# Shaping a helical minibinder against the central glycolytic genes regulator

The binder covers a long surface of the central glycolytic genes regulator. In the middle, loops and a neighboring helix expose aliphatic side chains, a tyrosine and stretches of backbone, while helices on either side present charged groups. The binder, a miniprotein of 94 residues, lays two helices across this surface.

Target sequence: MLSVIEKVAPDIFQTLKRRYHILKQIEKSGPIGRRSLAGRLGFTERILRSEVEILRNQGLIKISSAGMECTSSGIEIYRQLERMMGQHVRSKDQETRLAHTLKISHCIIVPGNSDEDTRILEDMGHAAIKALDFLLPVGKNVVAVMGGTTMVEVAHAMDEKFGENRQLLFVPARGGLGESVDIQANVIAETMARKSGGKSRALYAPDHVRSDTYSLLSEEPEIKETLQLVENASLVLYSIGSAFEMAERRGMNDAKLRLLKEKNAIAEAFGEFVNPKGEIVYKLSRIGLQSSQMGRIPHVVAVAGGRRKAKAIEAYVKTVPPHTWLVTDEAAANEILNGGNPLK

Starting binder: MSDEERDRRFREKIEDLEYELEALKHYQRGLKKQFKRLKRRIRRSGNGDNEEKLELVQALKDYAMERVREAIRRVERRLEEARRRYRRFRRRRR

Predicted starting complex, target first:
């Protein structure tokens, strides 16, 4: 409900949000003076005076020589308003803080910790589809997708409503033969197509080949066409994984695992392993979209969560375009924002 | 959670696994066709290293096909398990 009101009538929503913050602070700290309240809320005294007078006229606050206090009616209305708005407002403030910290355009934070409850992955999947629905125009769109367990949940959240008034083509962002993550990208693309009423196109090319075999494969008409579609995608959708979890899933040998450890790899996406500074320290041989090309893709959406992935998310996001959207959970967001301190 | 909501979640899980299985089988068929086309093209090219290229491509095909078969078997087992759980749930509802 509140998200709908915010979209349809942002001015009404901002007025409600202002009055909610005013009532909250007066209830918490009353009796409180107008100058002190303005300072705490970051409002001008002029704006606050207007809002306070409205709340007083409605019988929600009273003013005395000691300052402003909630009335009994004001306390009851505030409690109802807190139940309705409190989580939404706190969530939106955290999304803004996280996006600023990560230097990206937008974050969506679902409640919970996907490390502890796999149903949070479903919630992140639905949030990702809502992000895609907001970002993608009607008509023809190409969506490049990666594999991963988080991406499976995004595919399951897809529905026919998202496909209405759209001509969707889903493609895997990278090639891959024989690794389960890379096979997943093709399956995820097909699943999203079937669930949305769109189409898909698989990429039947190995991720790691000799250069002469790569030339042969890339000249195949279907492969060539799919590579062009990926490069010109409307949106790329992917997940960020922990470096060693992804290295194990890819079956990397002991020499490669030692290299990743020596180079302090912490995160992986697109076959690129990065250290905590966001520097690529190892890169798998690749057919398909490269991370350096993401800046040219109009819309970039990453989906990753869980407390254990927080450091990996923070590291990898240093490499992404500024227009990236991140869908994550509260546990990862708190870890990134508070450095592991749950009280901040 | 209500019995109706739980029933819906069972059906959705089964449907999701059915989508995944069908997508894997479609991918398998396309993979086979793509490698068949590639091998025909290599044979017709008349290049002196055709046999080396064909051996590499065949090894890559065999590897990829086995991995896809393993993925299909995994999803088939998960689907069978999900169907068993749903049948048990339905019996309890009566």
């Amino acid at each position: 409900m509140l998200s709908v009101i915010e979209k349809v009538a942002p001015d009404i929503f901002q007025t409600l949000k202002r009055r909610y913050h005013i009532l909250k602070q007066i209830e918490k700290s009353g009796p409180i003076g107008r100058r002190s309240l303005a300072g705490r809320l970051g409002f001008t005294e002029r704006i606050l005076r207007s809002e306070v007078e409205i709340l007083r006229n409605q019988g929600l606050i009273k003013i005395s020589s000691a300052g402003m206090e909630c009335t009994s009616s004001g306390i009851e209305i505030y409690r109802q308003l807190e139940r309705m708005m409190g989580q939404h407002v706190r969530s939106k403030d955290q999304e803004t803080r996280l996006a600023h910290t990560l230097k990206i355009s937008h974050c969506i934070i679902v409640p919970g910790n996907s490390d502890e409850d796999t149903r949070i992955l479903e919630d992140m999947g639905h949030a990702a589809i809502k992000a895609l629905d907001f970002l993608l125009p009607v008509g023809k769109n190409v969506v490049a997708v990666m594999g991963g367990t988080t991406m499976v949940e995004v595919a399951h959240a897809m529905d026919e409503k998202f496909g209405e008034n759209r001509q969707l083509l889903f493609v895997p962002a990278r090639g891959g033969l024989g690794e389960s993550v890379d096979i997943q990208a093709n399956v995820i693309a097909e699943t999203m197509a079937r669930k949305s009423g769109g189409k898909s196109r698989a990429l039947y090319a190995p991720d790691h080949v000799r250069s002469d075999t790569y030339s042969l494969l890339s000249e195949e008409p279907e492969i060539k066409e799919t590579l062009q579609l990926v490069e010109n995608a409307s949106l790329v959708l992917y997940s960020i994984g922990s470096a060693f979890e992804m290295a194990e899933r890819r079956g990397m040998n002991d020499a490669k695992l030692r290299l990743l450890k020596e180079k302090n790899a912490i995160a992986e996406a697109f076959g690129e392993f990065v250290n905590p500074k966001g520097e690529i320290v190892y890169k798998l041989s690749r057919i398909g979209l490269q991370s350096s090309q993401m800046g040219r893709i109009p819309h970039v959406v990453a989906v990753a969560g869980g407390r254990r992935k927080a450091k990996a998310i923070e590291a990898y996001v240093k490499t992404v375009p500024p227009h990236t959207w991140l869908v994550t959970d509260e546990a990862a967001a708190n870890e990134i924002l508070n450095g592991g301190n749950p009280l901040k | 959670m209500s019995d109706e909501e739980r029933d819906r979640r069972f059906r959705e899980k089964i449907e999701d696994l059915e989508y995944e299985l069908e997508a894997l089988k479609h991918y398998q068929r396309g993979l086979k066709k793509q490698f068949k086309r590639l091998k025909r093209r290599i044979r017709r090219s008349g290049n002196g290293d055709n046999e080396e290229k064909l051996e590499l491509v065949q090894a890559l095909k065999d590897y990829a096909m086995e991995r896809v078969r393993e993925a299909i078997r995994r999803v088939e087992r998960r689907l069978e398990e999900a169907r068993r759980r749903y049948r048990r749930f339905r019996r309890r509802r009566r």

All structures here are computed, as is every verdict on whether a mutation helps, harms or maintains binding; nothing is measured. Each candidate is made from the current lead, the best design so far, and compared with it. Residues numbered above 100 belong to the target, and all others named here belong to the binder.

## 1. Q34F/L56K

Binder Q34, in helix 1, lies against target Y204 and I223 and hydrogen bonds to E220. L56, in helix 2, only grazes R210 and T213.

The candidate scores above the starting design and becomes the current lead. F34 gives up the hydrogen bond but sits among Y204, L217, E220 and I223, while K56 reaches D212 and T213. An aromatic ring plausibly suits that largely nonpolar patch, and lysine suits an acidic neighbor, but the paired change cannot separate their effects.

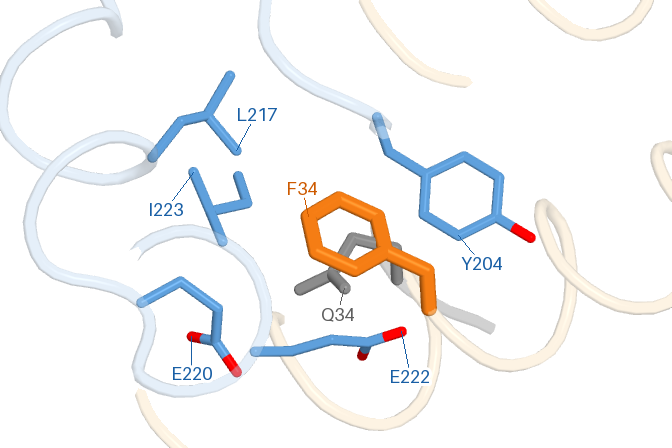
Q34F beside target Y204, L217, E220 and I223, with the old side chain gray, the new one orange and target residues blue. Each close-up shows one of several predicted models, with close polar atoms joined by dashes; the text counts only contacts that most of the models share.

## 2. R9H

R9, early in helix 1, rests against target R119 and forms a salt bridge with E122.

Histidine scores level with the current lead and is not kept. H9 makes only faint contact with E122. The bridge may be worth little here, or its loss may be offset by removing a positive charge near R119.

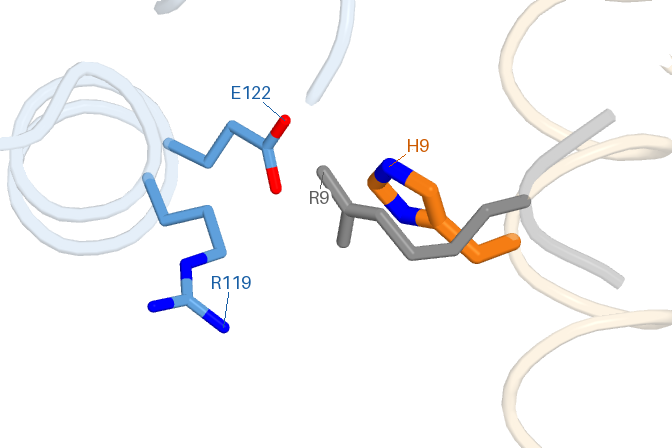
R9H with target R119 and E122.

## 3. L38E/Y63T

L38 in helix 1 brushes target L217 and E220, and Y63 in helix 2 lies over the loop at G178.

This pair scores below the current lead. E38 contacts L217 but brings a negative charge close to E220, and the salt bridge from binder R41 to E220 disappears. T63 has no lasting contact with the target. Charge repulsion, lost loop coverage or both could be responsible.

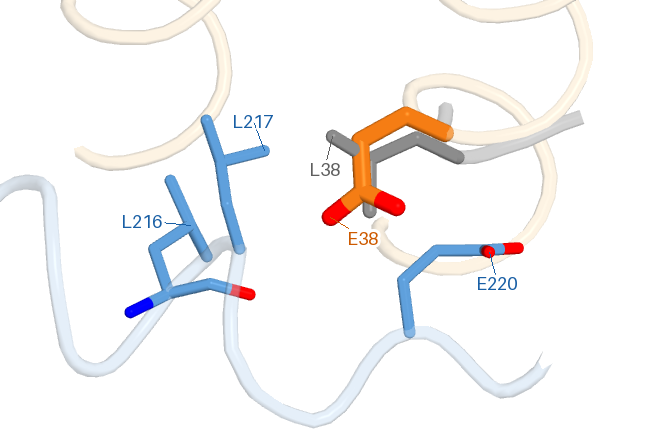
L38E near target L216, L217 and E220.

## 4. L60R

In helix 2, L60 makes nonpolar contact with target L177 and L217.

The result is about even, so leucine stays. R60 hydrogen bonds to the L177 backbone and forms a salt bridge with D207. These polar interactions may only repay the lost leucine contacts and the cost of stripping water from a charge.

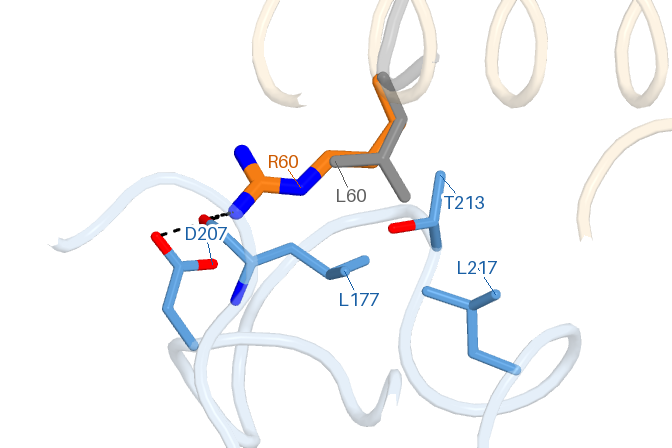
L60R among target L177, D207, T213 and L217.

## 5. Y19I

Y19, in helix 1, leans on target R194 and K195.

Isoleucine scores above the current lead and is carried forward. I19 retains those neighbors and adds T191. Arginine and lysine have long hydrocarbon stems beneath their charged tips, and a compact, branched side chain probably fits this stretch of helix more snugly than tyrosine does.

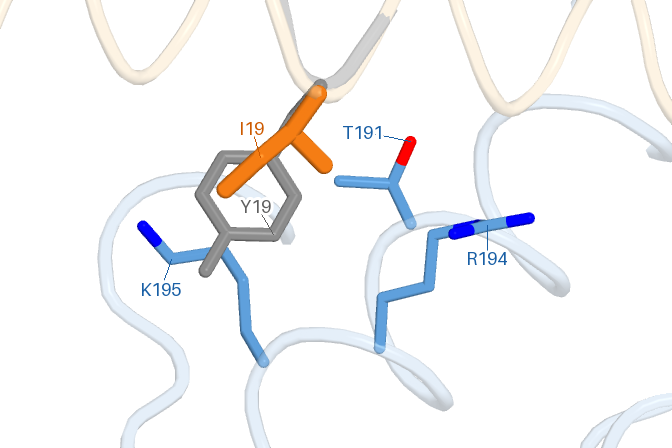
Y19I against target T191, R194 and K195.

## 6. A64M

The small A64 in helix 2 touches target L177.

With methionine the candidate roughly ties the current lead and is set aside. M64 extends its reach to Y204, A205 and P206. Meanwhile, binder L60 shifts from L177 to P206, and Y27 loses a hydrogen bond to the G176 backbone. The added bulk seems to rearrange the interface without net benefit.

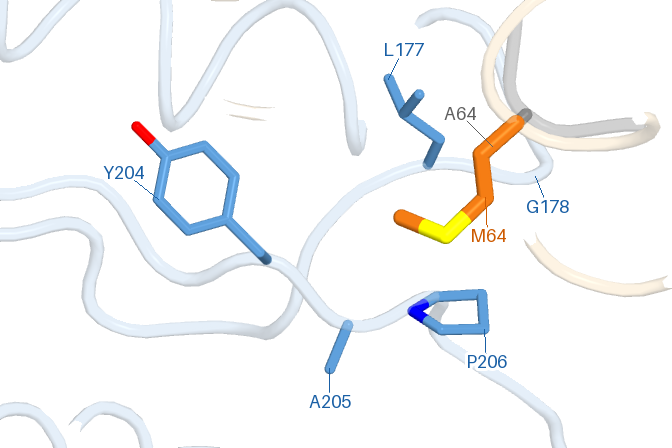
A64M with target L177, Y204, A205 and P206.

## 7. E22A/K56L

E22 in helix 1 forms a salt bridge with target R194, and K56 forms one with D212. The second mutation restores the starting leucine.

The candidate scores neither above nor below the current lead, which stands. Both bridges vanish, leaving only glancing contacts, so they appear dispensable. This hints that F34 matters more than K56 in candidate 1, although the accompanying E22A prevents a clean comparison.

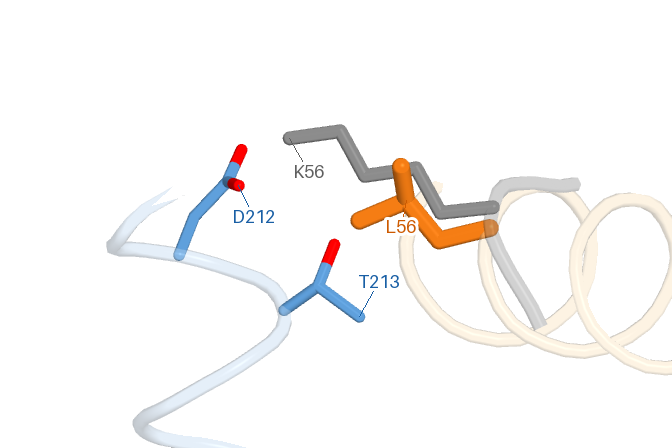
K56L beside target D212 and T213.

## 8. F35Y/A64M

F35 in helix 1 just reaches target L177, which A64 contacts more fully.

Together the mutations score on a par with the current lead, and neither is adopted. The Y35 hydroxyl hydrogen bonds to the Y204 backbone, and M64 meets L177, A205 and P206. However, L60 leaves L177 and Y63 leaves G178, so gains and losses around the loops may again cancel.

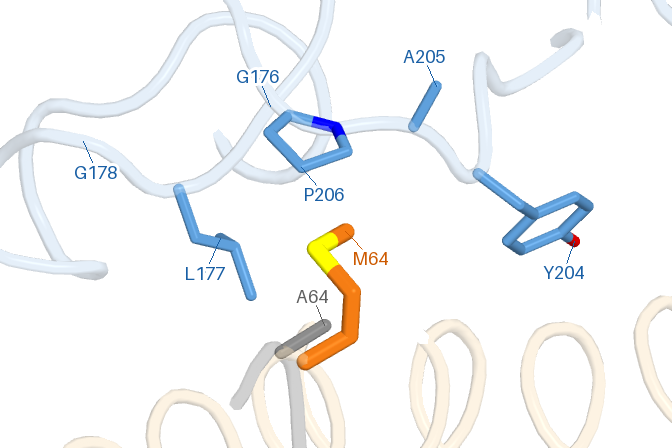
A64M near target L177, G178, A205 and P206.

## 9. E22K/R67K

E22 pairs with target R194, while R67 in helix 2 lies against G178.

Predicted binding is essentially unchanged, and the current lead remains. K22 has little contact with R194, and K67 preserves the contact with G178. Tolerance of a charge reversal is further evidence that the bridge at position 22 contributes little.

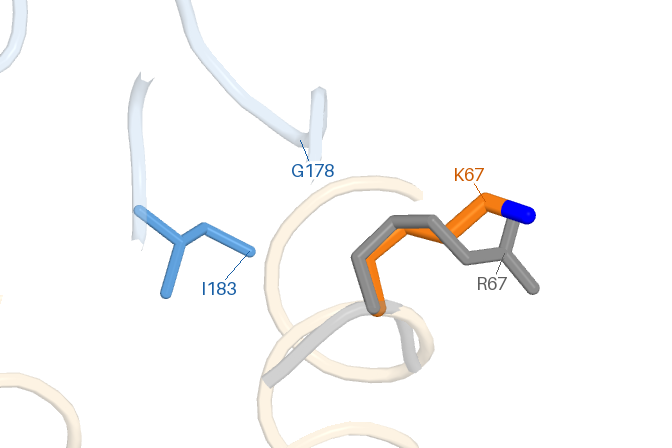
R67K with target G178 and I183.

## 10. D16P/F35N

D16, within helix 1, contacts target H156 and forms a salt bridge with K195. F35 sits at the fringe of L177.

The candidate scores below the current lead. P16 still touches H156 but loses the bridge, N35 makes no stable target contact, and binder R9 parts from E122. Proline lacks the backbone NH needed for helical hydrogen bonding and may distort helix 1, though replacing the nonpolar F35 could also contribute.

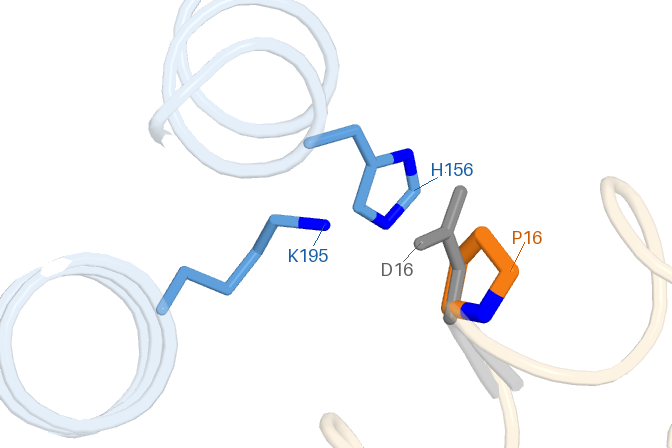
D16P beside target H156 and K195.

## 11. R9H

This mutation returns, now on a design carrying I19. As before, R9 touches target R119 and pairs with E122.

Once more the comparison is a draw, and arginine is retained. H9 scarcely reaches E122, supporting the inference that arginine's contacts here bring little net advantage.

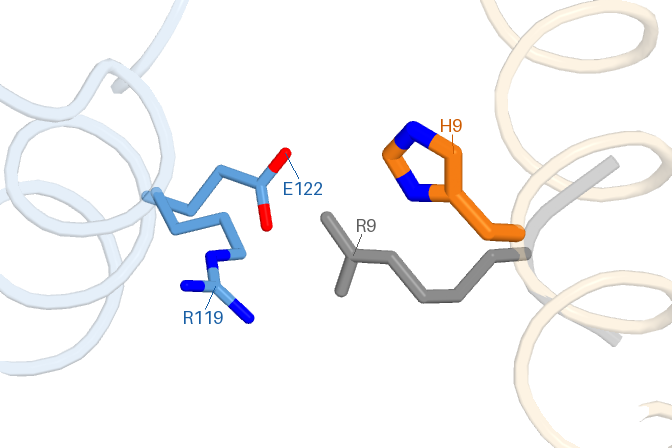
R9H next to target R119 and E122.

## 12. A23L/Y27H

These positions lie a turn apart in helix 1. A23 touches target E190. Y27 nestles among I183, N186, A202 and Y204 and hydrogen bonds to the G176 backbone.

The pair scores far below the current lead. L23 contacts V187, E190 and T191, while H27 keeps only N186 and Y204. Nearby, D16 loses its bridge to K195, and I19 separates from T191 and K195. Leucine may wedge the helix away from the target, and polar histidine may suit its site poorly; neither effect is isolated.

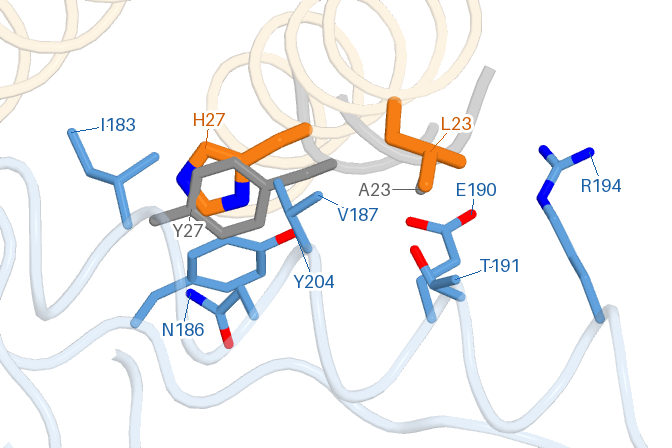
A23L/Y27H with target N186, V187, E190, T191 and Y204.

## 13. G30A/R67I

G30 in helix 1 is in marginal contact with target Y204, and R67 rests on G178.

This combination scores below the current lead. A30 now presses on Y204, I67 still meets G178, and the Y27 hydrogen bond moves from G176 to N186. The contacts do not clearly explain the decline.

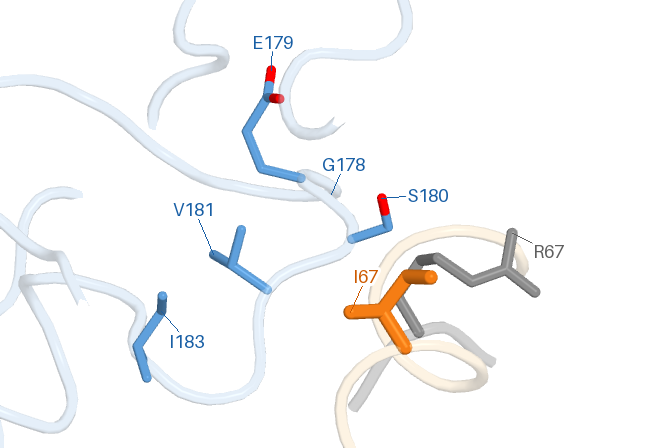
R67I near target G178, E179, S180 and I183.

## 14. Y27I

Y27 changes alone this time. Its ring contacts target I183, N186, A202 and Y204, and its hydroxyl reaches the G176 backbone.

Isoleucine scores about the same as the current lead, which keeps tyrosine. I27 retains only N186, while farther along the helix I42 gains contact with L216. The contacts alone do not account for this tolerance, but neither ring nor hydroxyl appears essential.

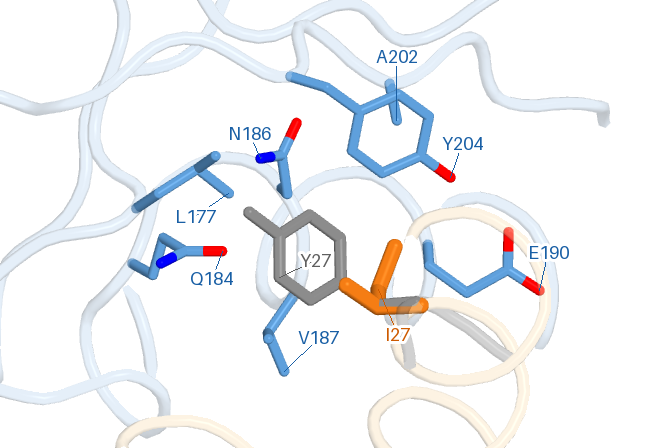
Y27I among target N186, V187, A202 and Y204.

## 15. Y27F/A71M

The first mutation removes the hydroxyl that links Y27 to target G176. The second lengthens A71, a helix 2 residue with no consistent target contact.

The candidate scores above the current lead and replaces it. F27 keeps the ring's contacts with I183, N186, A202 and Y204, and M71 reaches S180, I183 and Q184. Binder Y63 gains a hydrogen bond to E179, and R67 moves from G178 to I183. Methionine plausibly extends the interface while phenylalanine preserves its center, but the gain can be assigned only to the pair.

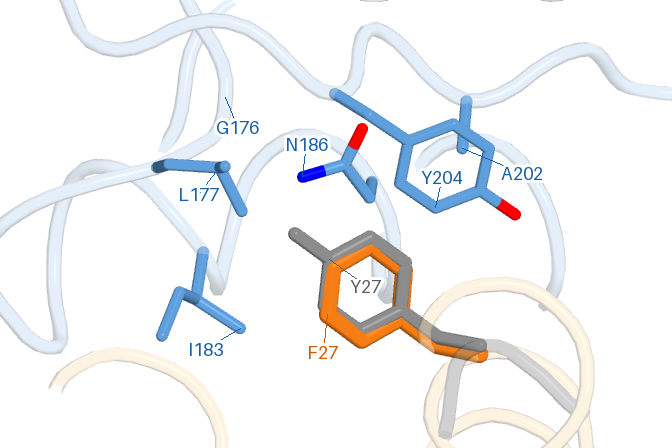
Y27F with target G176, I183, N186, A202 and Y204.

## 16. G30A/R41L

G30 skims target Y204. R41, late in helix 1, lies along E220 and P221 and forms a salt bridge with E220.

These mutations score below the current lead. A30 hardly engages Y204, and L41 trades arginine's contacts for a light touch on L216. Losing the bridge is a reasonable explanation, but both candidates containing G30A decline, so alanine may also be at fault.

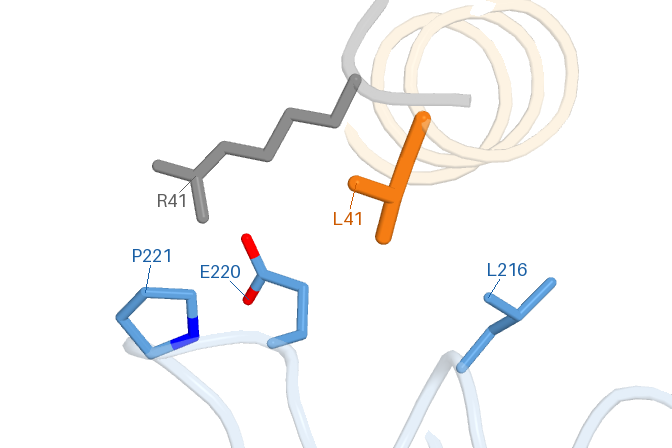
R41L beside target L216, E220 and P221.

## 17. L38W

In the current lead, L38 sits against target E220.

Tryptophan scores far below leucine and is rejected. W38 contacts T213 instead, and helix 2 loses the contacts of L60 with L177, Y63 with E179 and R67 with I183. Such distant losses suggest that the large ring cannot fit without shifting the binder.

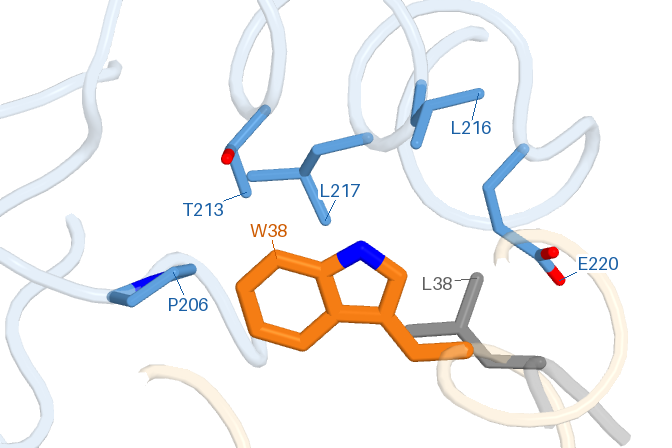
L38W among target T213, L216, L217 and E220.

## The final design and what the target wants

The best design is candidate 15, which carries Y19I/Y27F/Q34F/L56K/A71M. It scores far above the starting binder, and its interface is predicted with confidence.

Final binder: MSDEERDRRFREKIEDLEIELEALKHFQRGLKKFFKRLKRRIRRSGNGDNEEKLEKVQALKDYAMERVREMIRRVERRLEEARRRYRRFRRRRR

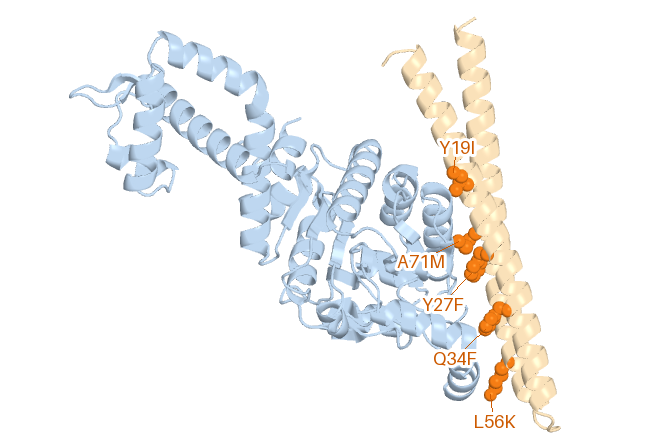
The final complex, with the target pale blue, the binder pale orange and side chains that differ from the start as orange spheres.

The predictions favor nonpolar side chains sized to their sites. The clearest case is branched I19 against target T191, R194 and K195. Paired mutations also support an aromatic residue at 34 beside Y204, L217 and I223, and methionine at 71 reaching I183. Position 27 accepts tyrosine, isoleucine or, alongside M71, phenylalanine, suggesting that hydrophobic bulk matters more there than a hydrogen bond.

Charge appears less decisive, since the salt bridges from positions 9, 22 and 56 can go with little predicted cost. D16 opposite K195 and R41 opposite E220 are safer to keep, although the evidence comes from combined mutations. Extra loop contacts from R60 or M64 bring no computed gain.

Position 38 favors leucine, and tryptophan there is the clearest thing to avoid. With less certainty, because each comes with another mutation, the predictions also discourage an acid at 38, proline at 16, larger residues at 23 and 30, histidine at 27, small polar residues at 35 and 63, and isoleucine at 67.